# Mutating a nanobody at its interface with a Pseudomonas RICIN domain-containing protein

The surface this nanobody covers on its target, a RICIN domain-containing protein from Pseudomonas, has two parts. One is a loop near the start of the chain, which offers exposed backbone and nonpolar side chains. The other is a charged patch of glutamate and lysine, formed by a helical segment and an adjoining strand.

Target sequence: MKPLKKFSDVPGPSVIIPEGVYKIYTHLTNINLISMTLTGAPPIVNLWHENTEPQSKWRITYEEKYEAHLIYNERAPSKSLFVADYSDVFVEKRPIIYRPPHFWAFKSAGDKDVYFIESMHNFHVLDVNGSNMADGTRIIAWPYKGSANQKFKLVRV

Starting nanobody: QVQLVESGGALVQPGGSLRLSCAASGFTFPDYVMRWYRQAPGKEREWVAAIYPGDGRTTYEDSVKGRFTISRDDARNTVYLQMNSLKPEDTAVYYCAAREGRVIGGVLRLGGIDHWGQGTQVTVSS

A model of the two together, with the target as the first chain:
């Protein structure tokens, strides 16, 4: 088991995302989005082609008390993105109390509406595994590198 | 230099009211997210209320909604916390905090670091 990272090395600035429903596109293409799988216990997140399905839409909220965001899936509204272990990203019902694996920071990645999406658990960022643009490519949480496969564009629905 | 000075803390009876003030200096006040926090003895500091730059949107911790009101006077560089229907569990040191924030393209970008006041004591007791 690798030790948890204690400090963020993801550059800023931090932002507060207006609460609402979003599609989240990889900045590799700006047209492929992240989507929750319809199967799995718990479901995972894959890169997928453009669509309008609820599992491809994410409700982002800001928890002022914890100064961090939750990212809920519209297909399963009580479930939110979380990080397990070193790099695994799942969608699962969060506990009632603060648990860092379910909480995320958004940090500007330079371009308008493009962010690094950072886990409060281990300060890894969402990452398109291997920069592979094919449907079904797993979305993971990986150490910050600043590469294009770690940048995501938010589009409000 | 950024400075925040809280005032208005007092001993009050349950059901009473109190208005806290936080005077700010050393920055351009309208470009800051202003917050109140409180810390009861033996507990961790907890967020109470926030007021945002731009549209002046406010948010509150659930236990104070309907009883507390945060407001700001940009001309006087002061933020207020009006506390009504006070309860013994509201007893705490109340802190004012500020963080630079600018709304750009509909998104609030946070900058700098949090600045904190030294706190003012509120005691709600018979």
């Amino acid at each position: 088991m690798k030790p948890l990272k204690k400090f963020s090395d993801v550059p800023g600035p931090s932002v507060i995302i207006p609460e609402g429903v979003y599609k989240i596109y990889t900045h590799l293409t700006n047209i492929n989005l992240i989507s929750m799988t319809l199967t799995g216990a718990p479901p995972i997140v894959n890169l997928w082609h453009e669509n309008t399905e609820p599992q491809s839409k994410w409700r982002i909220t800001y928890e002022e008390k914890y100064e961090a965001h939750l990212i809920y899936n519209e297909r399963a509204p009580s479930k939110s993105l979380f990080v397990a272990d070193y790099s695994d990203v799942f969608v699962e019902k969060r506990p009632i109390i603060y648990r860092p694996p379910h909480f995320w920071a958004f940090k500007s990645a330079g371009d308008k509406d493009v962010y690094f999406i950072e886990s409060m658990h281990n300060f890894h960022v969402l990452d398109v595994n291997g920069s592979n643009m094919a449907d079904g490519t797993r979305i993971i949480a990986w150490p910050y590198k600043g590469s294009a496969n770690q940048k995501f564009k938010l589009v409000r629905v | 230099q950024v400075q925040l000075v809280e005032s208005g803390g007092a001993l009050v009876q349950p059901g009473g009211s109190l208005r806290l003030s936080c005077a700010a200096s050393g920055f351009t006040f309208p470009d800051y997210v202003m917050r109140w926090y409180r810390q009861a003895p033996g507990k961790e500091r907890e967020w109470v209320a926030a007021i945002y730059p731009g549209d002046g949107r406010t948010t509150y911790e659930d236990s104070v909604k309907g009883r507390f009101t945060i407001s700001r006077d940009d001309a006087r560089n002061t933020v207020y916390l009006q506390m009504n229907s006070l309860k013994p569990e509201d007893t705490a040191v109340y802190y004012c905090a500020a963080r630079e924030g600018r709304v750009i393209g509909g998104v609030l970008r946070l900058g700098g670091i949090d600045h904190w006041g030294q706190g003012t004591q509120v005691t709600v007791s018979s």

Residues are numbered sequentially along each chain, without an antibody numbering scheme. In the starting complex, binder residues 107 to 110, in the third complementarity-determining region (CDR3), run alongside target S14, V15 and I16. Binder R35, Y37, W47 and Y52 face the patch containing target E64, K65 and E67.

However plausible they look, all structures and binding effects here are computed, not measured. Each variant is made from, and compared with, the best design so far, called the parent.

## 1. Y52→W

Mutating Y52→W in CDR2 makes predicted binding much weaker. In the parent, the tyrosine forms a hydrogen bond with target E64. Tryptophan is larger and carries its hydrogen-bond donor in a different place, which may suit these surroundings less well. The variant cannot be placed reliably on the target, however, so its contacts are unknown. Y52 stays.

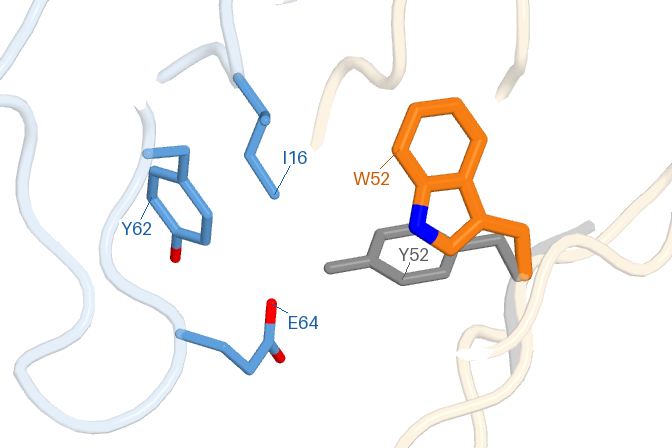
Y52→W is overlaid on the parent's pose near target I16, Y62 and E64, with the old side chain gray, the new one orange and target residues blue. The close-ups each come from a single predicted structure, whose polar contacts are dashed; only those that persist from model to model count as bonds in the text.

## 2. V107→F

With V107→F in CDR3, predicted binding is far weaker. The parent's valine rests against target V15, a match of small nonpolar side chains. No dependable complex emerges for the phenylalanine variant, so it is only an inference that the rigid ring is too bulky to lie beside the target loop. The parent is unchanged.

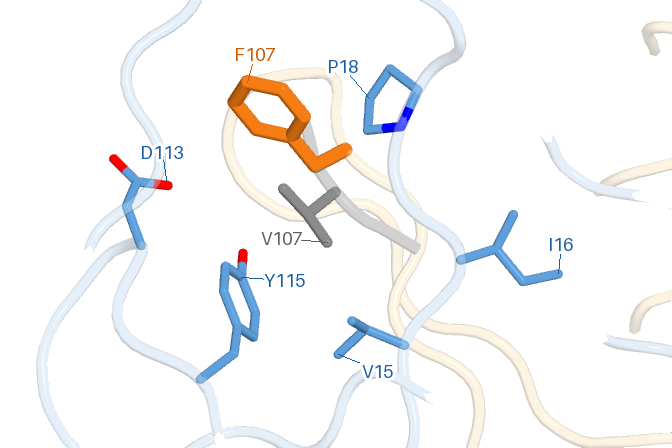
V107→F is superimposed on the parent's pose beside target V15, I16, P18, D113 and Y115.

## 3. L108→I

The CDR3 mutation L108→I gives much stronger predicted binding. Both residues form a backbone-to-backbone hydrogen bond with target I16, although in this model isoleucine lacks leucine's close packing against that residue. Elsewhere, binder V107 gains contact with target P18, while binder Y37 loses its hydrogen bond to target E67.

These exchanges do not readily explain so large a gain. Isoleucine branches at its β-carbon and favors an extended backbone, so it may help CDR3 lie along the target loop. This variant becomes the parent.

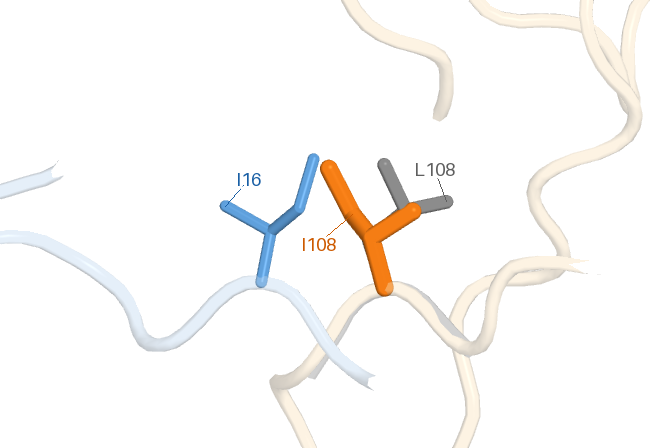
L108→I is shown next to target I16.

## 4. T59→K

T59→K, in CDR2, strengthens predicted binding. Threonine simply lies against target E64. Lysine keeps that contact and adds a salt bridge with target E19 and a hydrogen bond to the backbone of target Y62. Its long, flexible side chain probably delivers a positive charge to partners that threonine cannot reach on this acidic surface. K59 is carried forward.

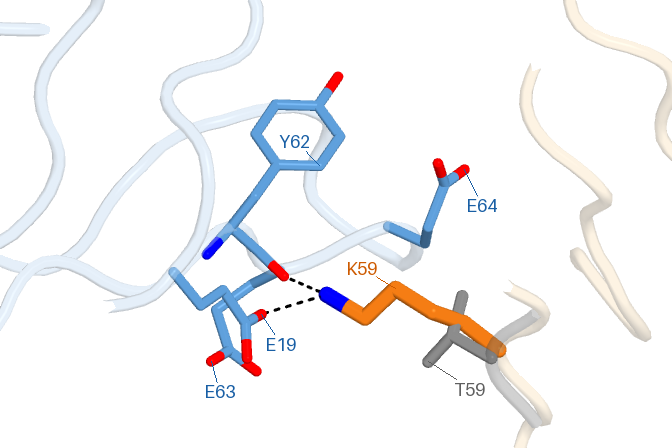
T59→K appears with target E19, Y62, E63 and E64.

## 5. Y52→E and L110→Q

When Y52→E in CDR2 is combined with L110→Q in CDR3, predicted binding becomes far weaker. In the parent, Y52 lies against target E64 and hydrogen-bonds to it. Binder L110 pairs its backbone with that of target S14 and nestles against S14 and I16.

The variant has no trustworthy bound structure. Glutamate could be repelled by target E64, and glutamine would bring a polar amide to a nonpolar contact, but the two effects cannot be separated. Neither mutation is kept.

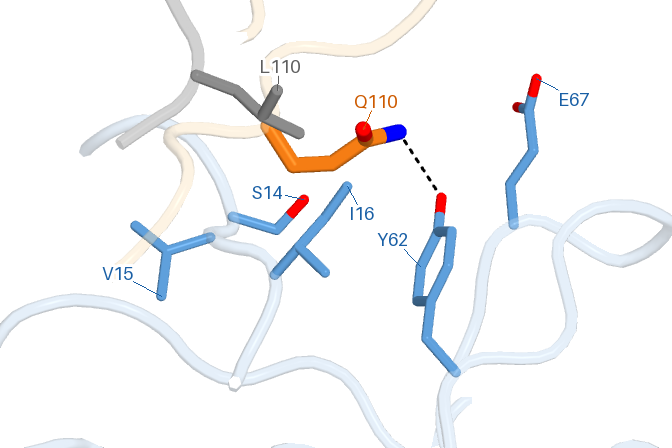
L110→Q is shown among target S14, V15, I16, Y62 and E67.

## 6. V33→I and R109→Y

Together, V33→I in CDR1 and R109→Y in CDR3 yield stronger predicted binding. Binder V33 has no consistent contact with the target, and the longer isoleucine only grazes target I16. At binder position 109, arginine lies against target P13 and V15, whereas tyrosine meets V15 and S108.

The aromatic ring may provide a better packing surface than the flexible, charged arginine. Because neither mutation is tested alone, the gain belongs to the pair, and both enter the parent.

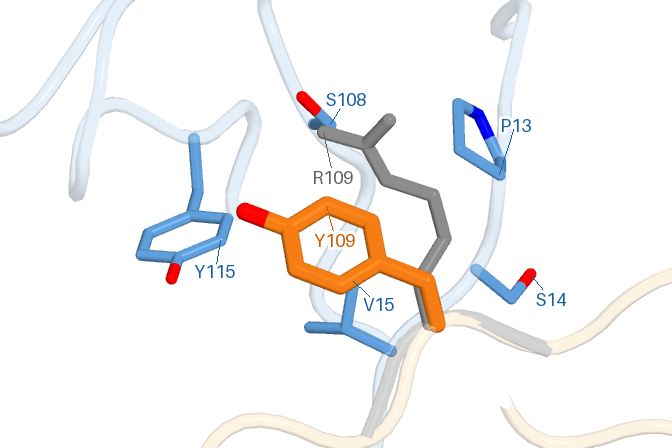
R109→Y is drawn with target P13, S14, V15, S108 and Y115.

## 7. Y52→L and V107→I

For the variant carrying Y52→L and V107→I, predicted binding is much weaker. Leucine has no side-chain donor, so the hydrogen bond to target E64 disappears and only a glancing contact remains. Isoleucine at binder position 107 touches target V15 and P18, just as valine does. The contacts point toward position 52 as the likelier cause, though a cost from the extra bulk at 107 cannot be excluded. The parent stands.

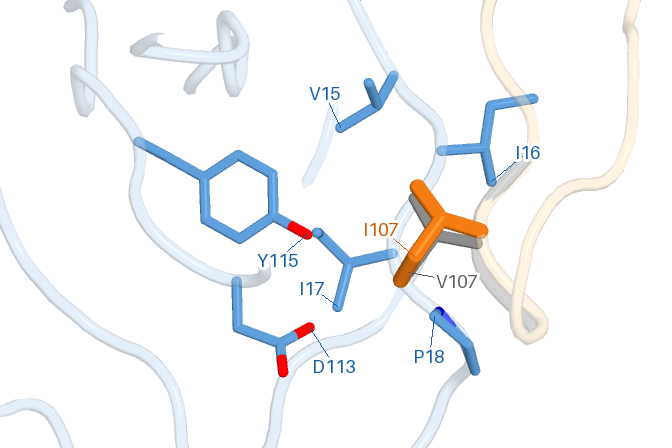
V107→I is shown near target V15, I16, I17, P18, D113 and Y115.

## 8. Y52→W and K59→A

Pairing Y52→W with K59→A in CDR2 weakens predicted binding. Here the tryptophan does find a place, hydrogen-bonding to target E64 and lying against target I16, Y62 and E64. Alanine also contacts E64, but gives up lysine's salt bridge with target E19 and its hydrogen bond to the Y62 backbone. Elsewhere, binder E61 gains a salt bridge with target K65.

The new contacts apparently fail to repay what is lost. Variants 1 and 4 suggest that either mutation could contribute, and both are discarded.

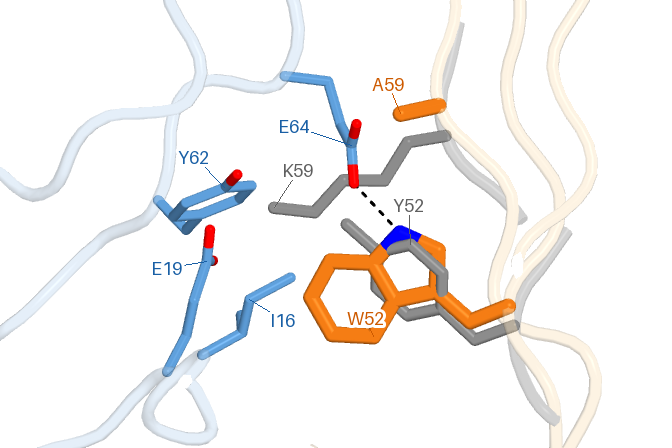
Y52→W and K59→A appear with target I16, E19, Y62 and E64.

## 9. I108→L and Y109→G

The neighboring CDR3 mutations I108→L and Y109→G leave predicted binding far weaker. Leucine preserves the backbone hydrogen bond and the packing that isoleucine makes with target I16 in the current parent. Glycine loses the tyrosine's fit against target V15 and S108, and merely brushes S14 and V15. A new hydrogen bond from the backbone of binder G105 to target K112 does not compensate.

Both mutations probably hurt, since one reverses the gain of variant 3 and the other removes a ring while loosening the backbone. The parent retains I108 and Y109.

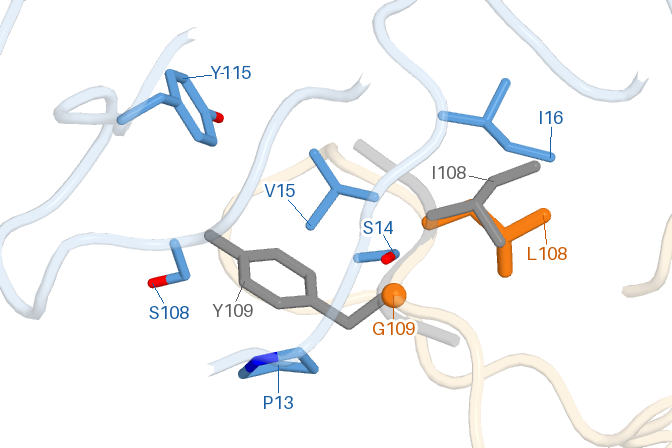
I108→L and Y109→G are shown with target P13, S14, V15, I16, S108 and Y115.

## 10. L110→G

On its own, L110→G produces much weaker predicted binding. Leucine's packing against target S14 and I16 gives way to faint contact with P13 and S14. The backbone hydrogen bond to S14 also goes, although glycine has the atoms to make it, which suggests that the side chain helps hold the main chain in position. Binder R35 gains a salt bridge with target E67, but this is not enough, and L110 is retained.

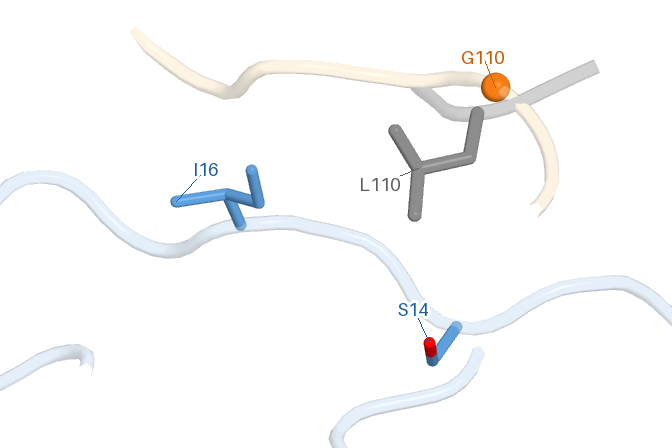
L110→G is drawn beside target S14 and I16.

## 11. R35→Y

After R35→Y in CDR1, predicted binding is far weaker. The parent's arginine forms a salt bridge with target E64, which a neutral tyrosine cannot reproduce. Loss of a positive charge facing the acidic patch is a reasonable explanation, though the variant's placement is too uncertain to show what the ring does. R35 remains.

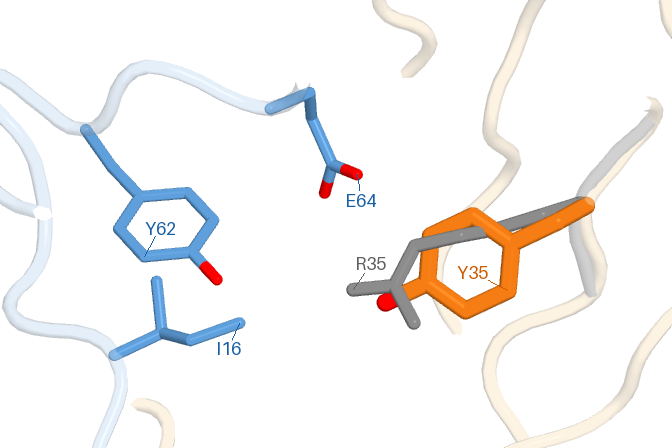
R35→Y is overlaid on the parent's pose near target I16, Y62 and E64.

## 12. I108→F

The I108→F variant shows much weaker predicted binding. Phenylalanine keeps both the backbone hydrogen bond and the packing with target I16. Farther away, binder Y52 gains contact with I16, binder K59 gains a salt bridge with target E64, and binder A50 loses contact with E64.

These contacts do not account for the result. As with leucine, the absence of β-branching may matter more than the partners touched. The parent keeps isoleucine.

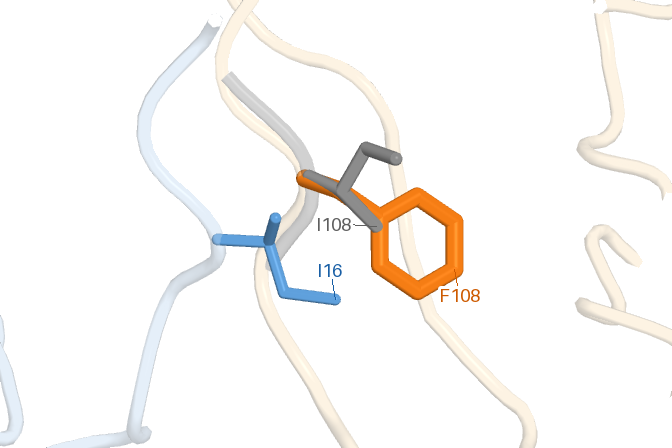
I108→F is shown against target I16.

## 13. G106→A

G106→A in CDR3 leaves predicted binding essentially unchanged. Glycine only skims target P18, whereas alanine, with its added methyl group, settles against it. The extra contact may be too small to matter, or may be offset by restricting a backbone that benefits from glycine's freedom. With no clear gain, the mutation is not carried forward.

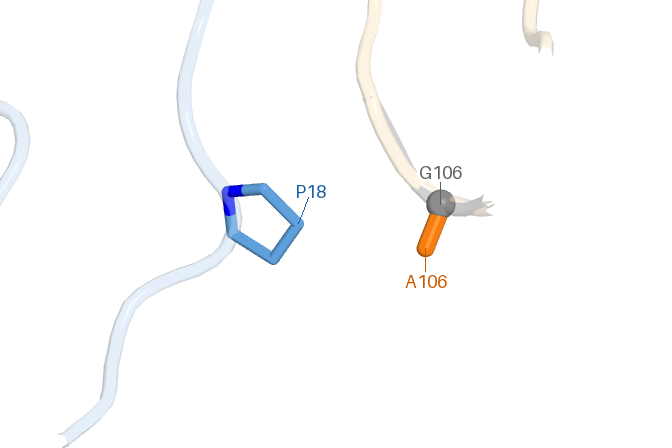
G106→A appears next to target P18.

## 14. I108→W and L110→A

Combining I108→W with L110→A weakens predicted binding greatly. The backbone hydrogen bonds to target I16 and S14 both survive. Tryptophan still lies against I16, and binder Y52 gains contact there, but the short alanine reaches only S14.

Backbone pairing alone thus appears insufficient. The loss could come from replacing the β-branched residue at 108, from withdrawing the leucine at 110 from target I16, or from both. Neither mutation is adopted.

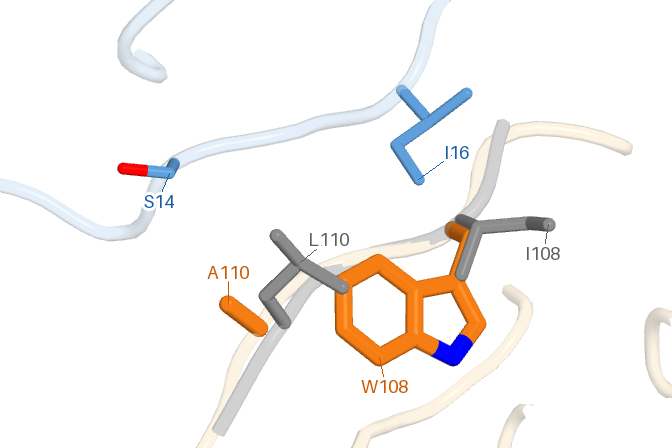
I108→W and L110→A are drawn with target S14 and I16.

## 15. V107→E

With V107→E, predicted binding is weaker. Glutamate maintains valine's contacts with target V15 and P18 and adds a hydrogen bond to target Y115, but it also brings a negative charge close to target D113. That repulsion, perhaps with the cost of drawing a carboxylate out of water, probably outweighs the new bond. V107 stays.

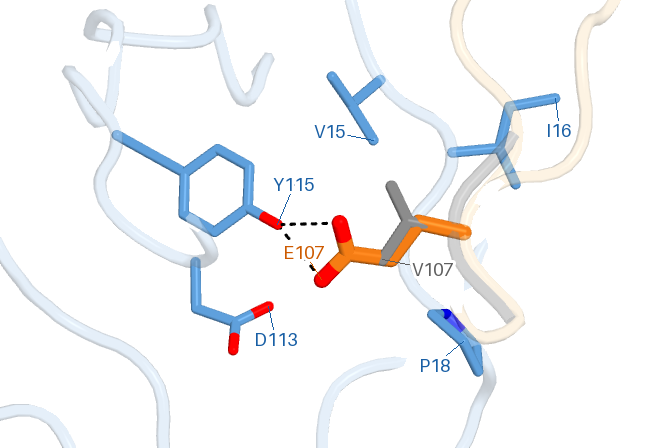
V107→E is shown among target V15, I16, P18, D113 and Y115.

## What this target wants from a binder

The best design is variant 6, which carries V33→I, T59→K, L108→I and R109→Y. Its predicted binding is much stronger than that of the starting nanobody, and its interface is modelled with confidence.

Final nanobody: QVQLVESGGALVQPGGSLRLSCAASGFTFPDYIMRWYRQAPGKEREWVAAIYPGDGRTKYEDSVKGRFTISRDDARNTVYLQMNSLKPEDTAVYYCAAREGRVIGGVIYLGGIDHWGQGTQVTVSS

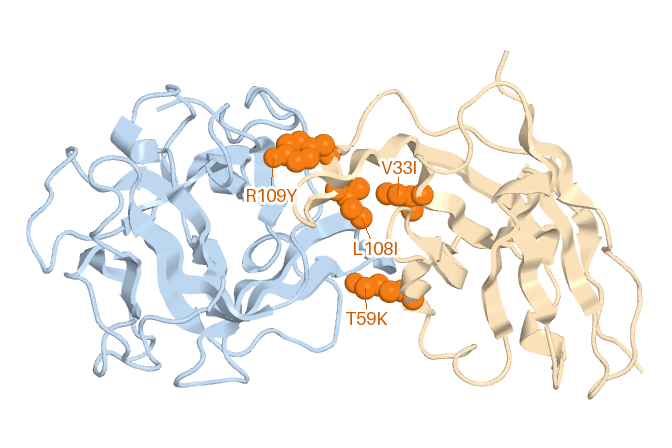
The whole final complex shows the target in pale blue and the binder in pale orange, with side chains that differ from the start as orange spheres.

Along the target loop, the predictions favor a CDR3 that pairs its backbone with target S14 and I16 and supports that pairing with well-fitted side chains. This means a compact, uncharged valine at binder position 107, isoleucine specifically at 108, and a nonpolar residue with leucine's reach at 110. Tyrosine at 109 covers target V15 and S108, although its benefit is seen only together with binder I33.

At the charged patch, the predictions favor positive charges and hydrogen-bond donors. Binder R35 and Y52 engage target E64, while binder K59 reaches target E19 and the Y62 backbone. In support, binder Y37 hydrogen-bonds to target E67, and binder W47 and A50 lie against E64, though these supporting positions are not varied.

The predictions argue against a bulky ring or negative charge at binder position 107, leucine or aromatic residues at 108, stripping away the side chains at 109 and 110, and giving up R35 or Y52. Added contacts are a poor guide by themselves: on this surface, side-chain shape and charge appear to matter more.